# A Minibinder on a Class III Cytochrome C Domain: Reading the Interface

The target is a class III cytochrome C domain-containing protein from an Acidobacteriota bacterium, and the binder is an 81-residue minibinder.

Target sequence: MTASALLYAVFFLLWAGSPQADGKNGMEQPIAFSHKVHSRLGIECAVCHAPLAETGKLNVPKPSECTRCHQGSAPKNPELRKLAEFDREGREIPWLPIYKIPDYVEFSHDRHSREKCRICHGPVQERDVLRKESDISMKGCIACHRSRGVSIKCNLCHQISP

Starting binder: SLLEEAREKLKEEYGDEEILYKLLGIIIDLGIDDDDEMVDFMLFLLKNPEKVKEALKNDRDDVIKLYEENKDDVIKEYRSQ

This is the structural model for those sequences.
């Protein structure tokens, strides 16, 4: 990162000149991870975000899954040193959630496997820093279901208990 | 695209997932922004598989050193064809 590229001119210009350009417009995560960098190698989403059989959710990788590729006893990169520390301590990385669905909404990635990830998450493969780029509120879900002729009945998404 | 072809050949040559994963990590850690330079690095890995595997046994930085020593030869040989 050059100081002139991060130029004190305008915050958003920092994005154009640097691997760190995404800082002020995105959430600052515990480790600076880039989907763009990893996607250029053709690493498929499921390598990192495999389905979890017990919950029907997609995996968020543990440090040990990252260190399968990022091996080294003394990483020079500060972000990789943080990763190695989480792995050594057996701790999960405390990612800040960008997309949240309330616990009282039942959602299944398996049932939406025909949709491209970008429909709900935006073009994550083009981002160094993720931000919320799509509407996954109740309004967004209904709009998509209507456009596809899919049910919008309440009990499709909300478990109604006696 | 040429990047896609290079990626697929890399997976074929280094089908052992442990070795492939180490190489993918090195490629990412290099921070190569340019697609042509990325392809050049992948072509280097494909030209010299036994030297690359040997360098990985010692120190993953040795792969980078081997590339720096040989990158002009890789560019000359493959791109002139």

Every structure and binding outcome below comes from a computer model, not from a laboratory measurement.

## Helices 2 and 3 near L41 and R68

For the Y21K/S80K variant, indicate the direction of any change in binding to the target.

Prediction: Downward; binding deteriorates by a large margin, so the starting design stays the best design so far. In that design, Y21 on binder helix 2 hydrogen-bonds to target R68 and lies against R68 and C69, while S80 on helix 5 has no steady contact. The model gives no reliable placement for the variant. A likely factor is that lysine replaces an aromatic ring with a positive charge beside the positively charged R68, but the two substitutions are not separated.

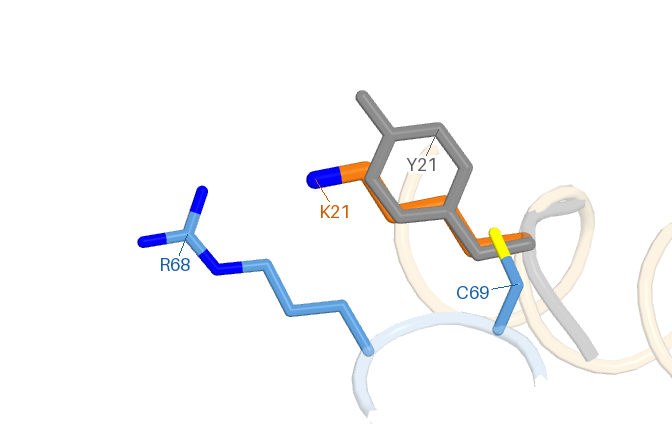
Close-up of Y21K, with the old side chain in gray, the new one in orange, and target residues R68 and C69 in blue. Only one of the repeated predictions is pictured each time, with dashes for its possible hydrogen bonds; the text counts only contacts that most of the models share.

Is M42L a gain-of-affinity substitution?

Prediction: No, it reduces affinity, and plainly so; the best design so far is unchanged. M42, on binder helix 3, makes only marginal contact with target L41, and L42 makes none that lasts. Elsewhere the binder loses R7's hydrogen bond to the backbone of R40, Y21's hydrogen bond to R68, and M38's packing on L41. Both side chains are hydrophobic, so the swap itself does not explain why those distant contacts go.

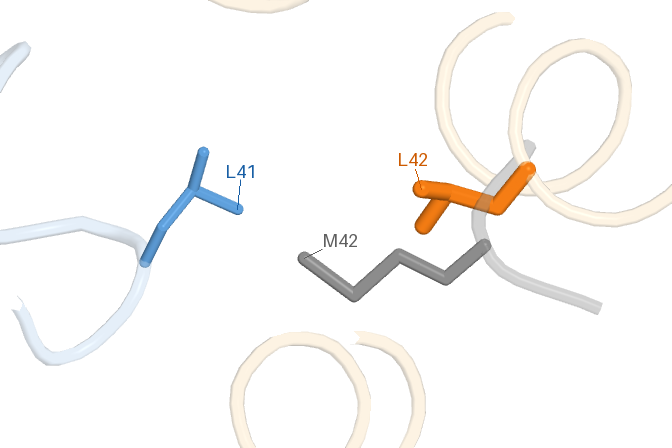
Close-up of M42L with target residue L41.

Would you expect I27V to help this binder engage the target?

Prediction: No, it should hinder engagement, and the expected loss is large. The best design so far stays in place. I27 sits on binder helix 2 and packs against target L41. With valine there, the model no longer settles on a dependable pose. Valine is just as nonpolar but smaller, so it probably covers less of L41, though this alone hardly accounts for so big a drop.

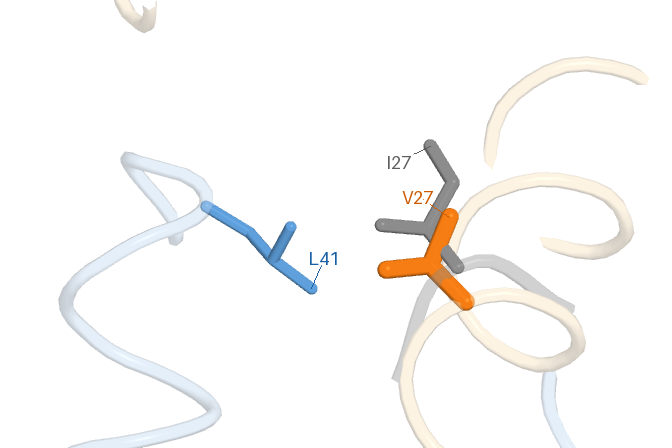
Close-up of I27V with target residue L41.

## Helix 1, position 25 and the contacts around R40

Relative to the best design so far, is the R7A/G25E variant a tighter or a looser binder of the target?

Prediction: Looser, by a wide margin, so it is not carried forward. R7, on binder helix 1, hydrogen-bonds to the backbone of target R40 and packs on L41 and G42. G25, on helix 2, lies at the edge of contact with C69 and H70. The variant's pose cannot be trusted. Alanine is too small and nonpolar to replace arginine's hydrogen bond, which probably matters, but G25E adds a charged side chain at the same time and the blame cannot be divided.

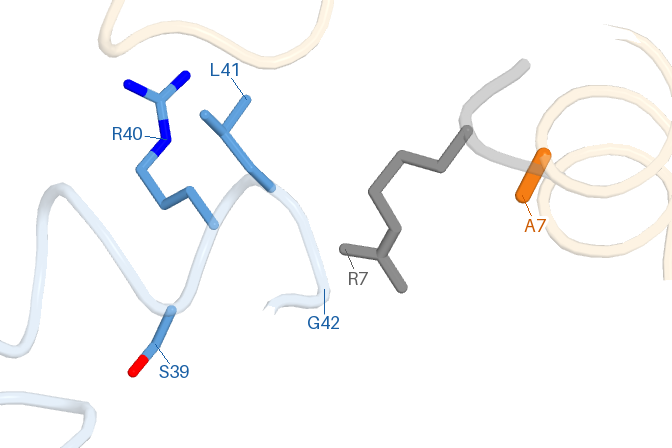
Close-up of R7A, laid onto the earlier design's pose, with target residues S39, R40, L41 and G42.

Does G25D/D35Q disrupt the binder's association with the target?

Prediction: Yes, association is disrupted, and severely; the best design so far remains. D35, on binder helix 3, forms a salt bridge with target R40, while G25 only grazes C69 and H70. No trustworthy arrangement emerges for the variant. Glutamine is uncharged and cannot keep the salt bridge, a plausible part of the loss. Aspartate at position 25 may contribute too, and this pair cannot say how much.

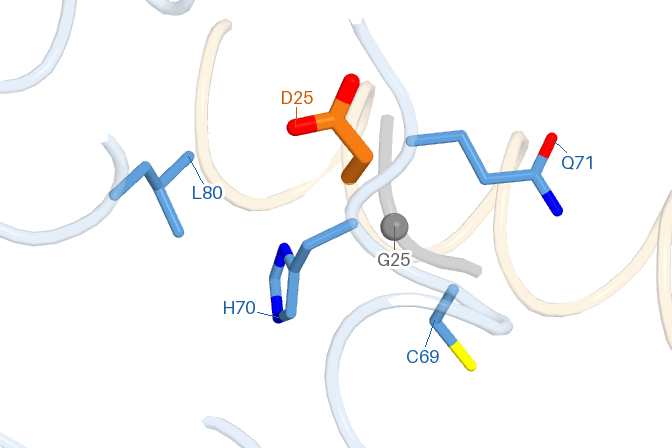
Close-up of G25D, laid onto the earlier design's pose, with target residues C69, H70, Q71 and L80.

Would D34E disrupt binding to the target?

Prediction: No, binding looks undisturbed, with about the same expected strength. The variant is not adopted. D34 lies in the loop before binder helix 3, at the fringe of target R40, and E34 keeps that same light touch. Both side chains are negatively charged, which probably explains the small effect. Y21's hydrogen bond to R68 is missing from this model, yet the outcome barely moves, so that bond may not be decisive.

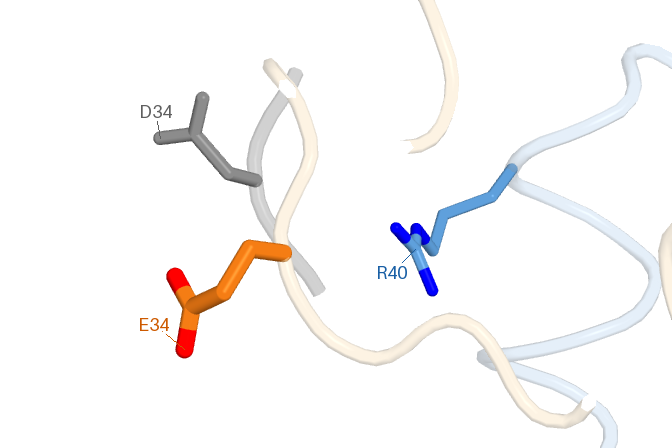
Close-up of D34E with target residue R40.

For the R7P variant, indicate the direction of any change in binding to the target.

Prediction: Downward; binding deteriorates greatly, and the best design so far stands. Here R7 is the only residue changed, so the loss belongs to this position. Arginine's hydrogen bond to the R40 backbone and its packing on target L41 and G42 are at stake, and the model offers no firm pose to show what replaces them. Proline lacks the positive charge and also fits poorly within a helix, so either the lost contacts or a disturbed binder helix 1 could be responsible.

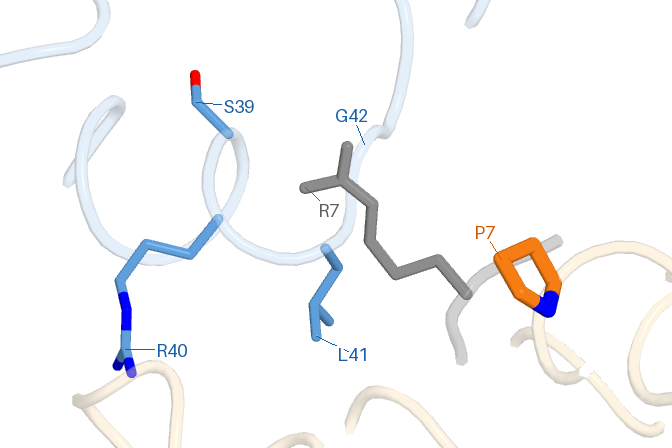
Close-up of R7P, laid onto the earlier design's pose, with target residues S39, R40, L41 and G42.

Is R7K/G25L a gain-of-affinity variant?

Prediction: No, it reduces affinity, again by a large amount, and the best design so far is kept. Lysine preserves the positive charge of binder R7, whose partners are R40, L41 and G42 on the target. G25L puts a bulky hydrophobic side chain where glycine had only brushed C69 and H70. The predicted pose is too uncertain to read. Charge alone evidently does not rescue this combination, but whether lysine, leucine or both are at fault stays open.

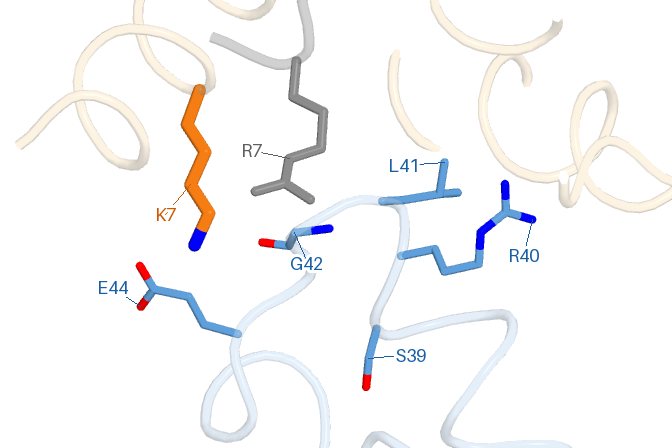
Close-up of R7K, laid onto the earlier design's pose, with target residues S39, R40, L41, G42 and E44.

## The L41 patch under positions 24 and 38

Would you expect M38F to help this binder engage the target?

Prediction: No, it should hinder engagement, with a large expected loss. The best design so far does not change. M38, on binder helix 3, packs on target L41, and the model finds no convincing pose once phenylalanine takes its place. Phenylalanine is also hydrophobic, so polarity is not the issue; its rigid, bulkier ring may simply fit less well than methionine's flexible chain.

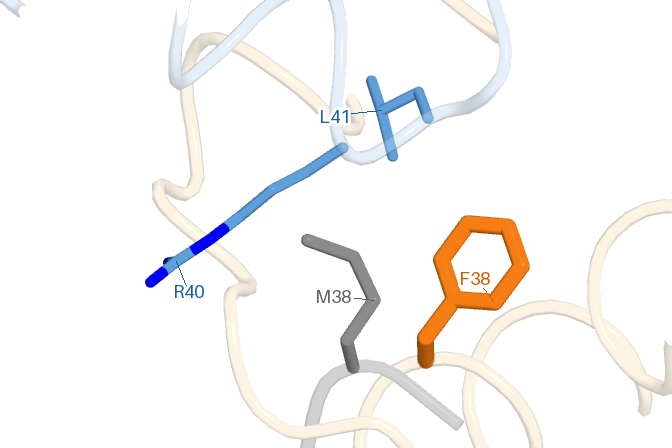
Close-up of M38F with target residues R40 and L41.

Relative to the best design so far, is the L24Q variant a tighter or a looser binder of the target?

Prediction: Tighter, and it becomes the best design so far. L24, on binder helix 2, packs on target L41 and I43, and Q24 keeps both contacts. Meanwhile M38 gains packing on R40, and Y21 loses its hydrogen bond to R68 while still packing there. Glutamine is close to leucine in size but polar, which may suit a partly exposed spot, though the contacts do not prove that this is the reason.

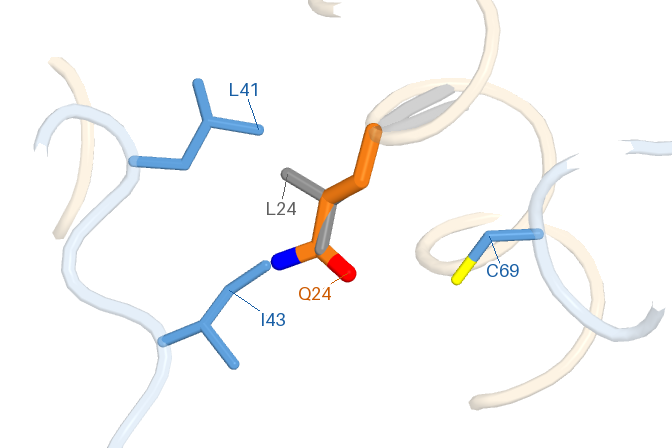
Close-up of L24Q, with the old binder laid onto the new pose and target residues L41, I43 and C69.

Does M38F/E69V disrupt the binder's association with the target?

Prediction: Yes, association is disrupted, and badly, so the L24Q design remains the best so far. M38 now packs on both R40 and L41 of the target, whereas E69, on binder helix 5, has no steady contact. The variant again lacks a credible pose. M38F alone is also predicted to cost a great deal in the starting design, so the ring's bulk is a reasonable suspect here, although E69V's share is unknown.

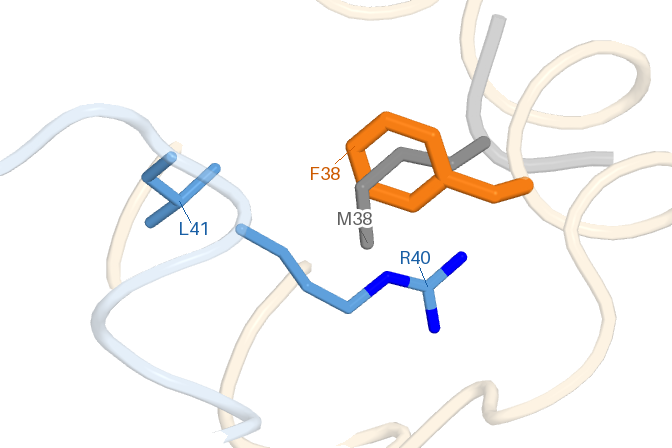
Close-up of M38F with target residues R40 and L41.

## Helix 5, the R68 side and the binder's outer positions

Would E69R/K71I disrupt binding to the target?

Prediction: Yes, binding is disrupted, a plain loss rather than a collapse. The best design so far is retained. Both residues sit on binder helix 5, and neither the old nor the new side chains hold a steady contact with the target. The pose shifts, and K11 of the binder loses its hydrogen bond to the backbone of target G42. The contacts do not reveal how these remote substitutions cause the shift, or which one matters.

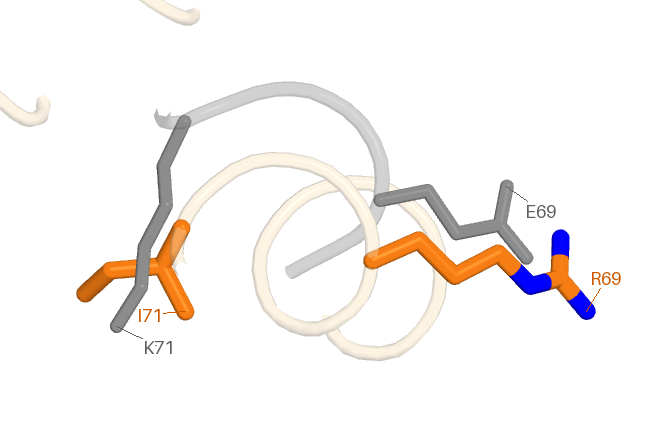
Close-up of K71I and E69R, with the old binder laid onto the new pose and no target residue drawn.

For the Y21S variant, indicate the direction of any change in binding to the target.

Prediction: Downward; binding deteriorates plainly, and the best design so far holds its place. Y21, on binder helix 2, packs on target R68 and C69, while S21 hardly reaches them. Its hydrogen bond to R68 is already absent from the current best, so the loss more likely reflects the missing aromatic surface, which small serine cannot supply.

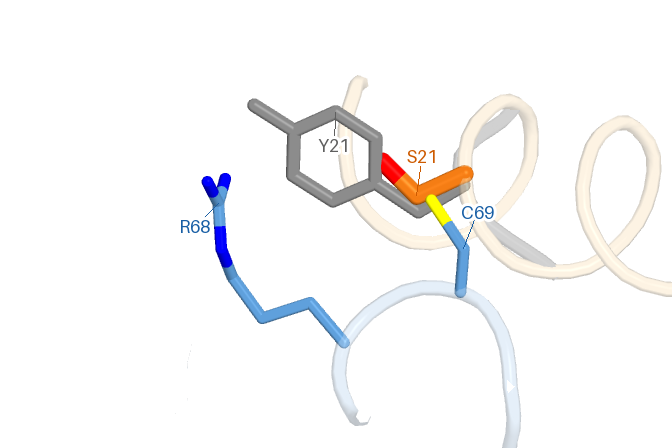
Close-up of Y21S with target residues R68 and C69.

Is E37K a gain-of-affinity substitution?

Prediction: Yes, affinity improves, and the variant becomes the best design so far. Position 37, on binder helix 3, has no steady target contact before or after. The pose shifts instead: L3 now packs on target R40 and R60 on G72, while K11's hydrogen bond to the G42 backbone, Q24's packing on L41 and I32's backbone hydrogen bond to R40 disappear. The substitution reverses a charge, but the contacts do not show why that should help.

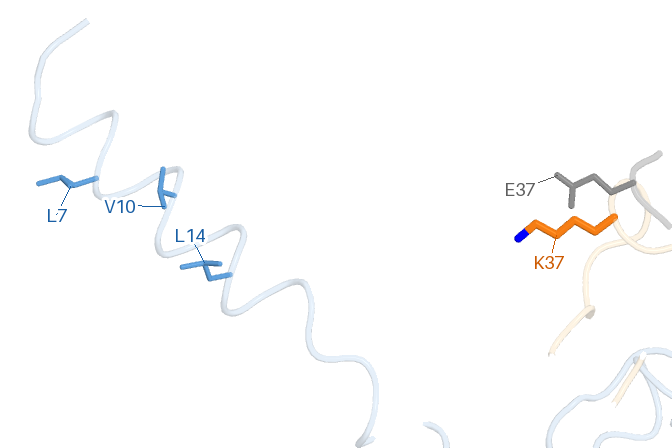
Close-up of E37K with target residues L7, V10 and L14.

Would you expect I32E to help this binder engage the target?

Prediction: No, it should hinder engagement, and strongly; the E37K design stays the best so far. I32, in the loop after binder helix 2, lies lightly against target V37. E32 grazes V37 and R40, but R7 loses its hydrogen bond to the R40 backbone, D29 its hydrogen bond to H70, and M38 its packing on R40. A charged group beside nonpolar V37 is probably unfavorable, and nearness to the oppositely charged R40 does not make up for it.

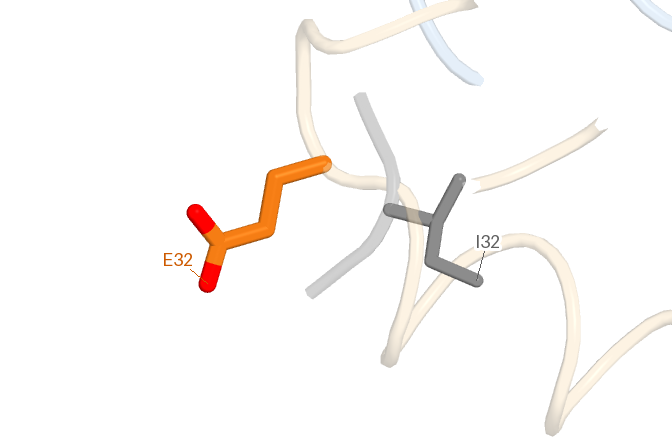
Close-up of I32E, with no target residue drawn.

Relative to the best design so far, is the R60Q/L66F variant a tighter or a looser binder of the target?

Prediction: Tighter, and it becomes the best design so far. Both positions are on binder helix 5. R60 packs on target Q71 and G72; Q60 keeps that packing and adds a hydrogen bond to the backbone of C69. Position 66 has no steady contact either way. Elsewhere, I28's backbone bonds to N77, and D29 gains packing on P75 and a hydrogen bond to the K76 backbone while losing its bond to H70. Glutamine's polar, uncharged group probably suits this site, but L66F's contribution is not isolated.

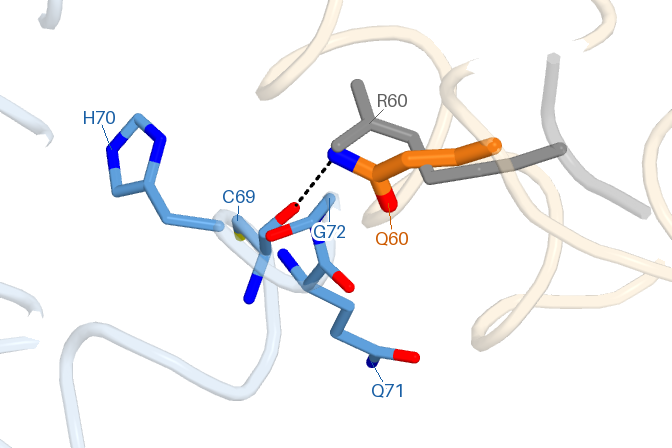
Close-up of R60Q with target residues C69, H70, Q71 and G72.

## The complete interface

The overall best design combines L24Q, E37K, R60Q and L66F, and its predicted binding is far better than the starting design's, with a confident modelled interface.

Final binder: SLLEEAREKLKEEYGDEEILYKLQGIIIDLGIDDDDKMVDFMLFLLKNPEKVKEALKNDQDDVIKFYEENKDDVIKEYRSQ

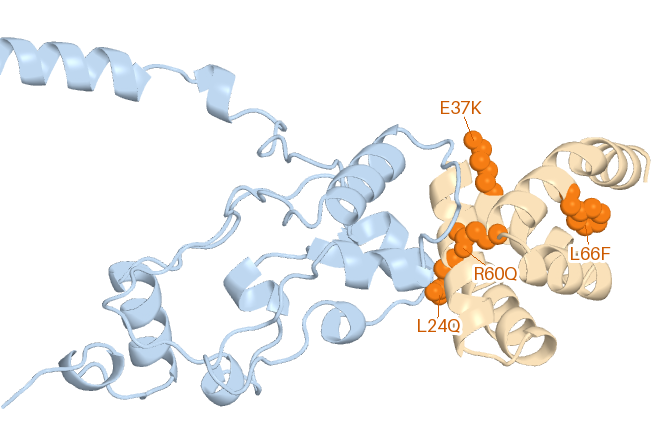
The whole final complex, with the target in pale blue, the binder in pale orange, and the side chains that differ from the start as orange spheres.

## What this target wants from a binder

The predictions favor a compact hydrophobic group over target L41, with isoleucine at position 27 and methionine at 38. Shortening the first or making the second aromatic is expected to cost a great deal. At position 24, polar glutamine is favored over leucine. Position 32 favors isoleucine over glutamate.

Around target R40, the models favor arginine at position 7: proline alone is predicted to be very harmful, and alanine and lysine fare badly too, though each came with a change at G25. Keeping glycine at 25 is prudent but not proven, since every substitution there had a partner. An acidic D35 pairs with R40, and its loss was likewise tested only in company.

Near R68 and C69, position 21 favors an aromatic side chain; serine is predicted to be weaker, and lysine fails alongside S80K. Along target residues 71 to 77, polar side chains that reach the backbone look useful: Q60, D29 and D61 all do so in the final model, though D29 and D61 were never varied and Q60 arrived with L66F. Finally, positions without direct contact still deserve care, because E37K is predicted to help and E69R/K71I to hurt, for reasons the contacts leave unexplained.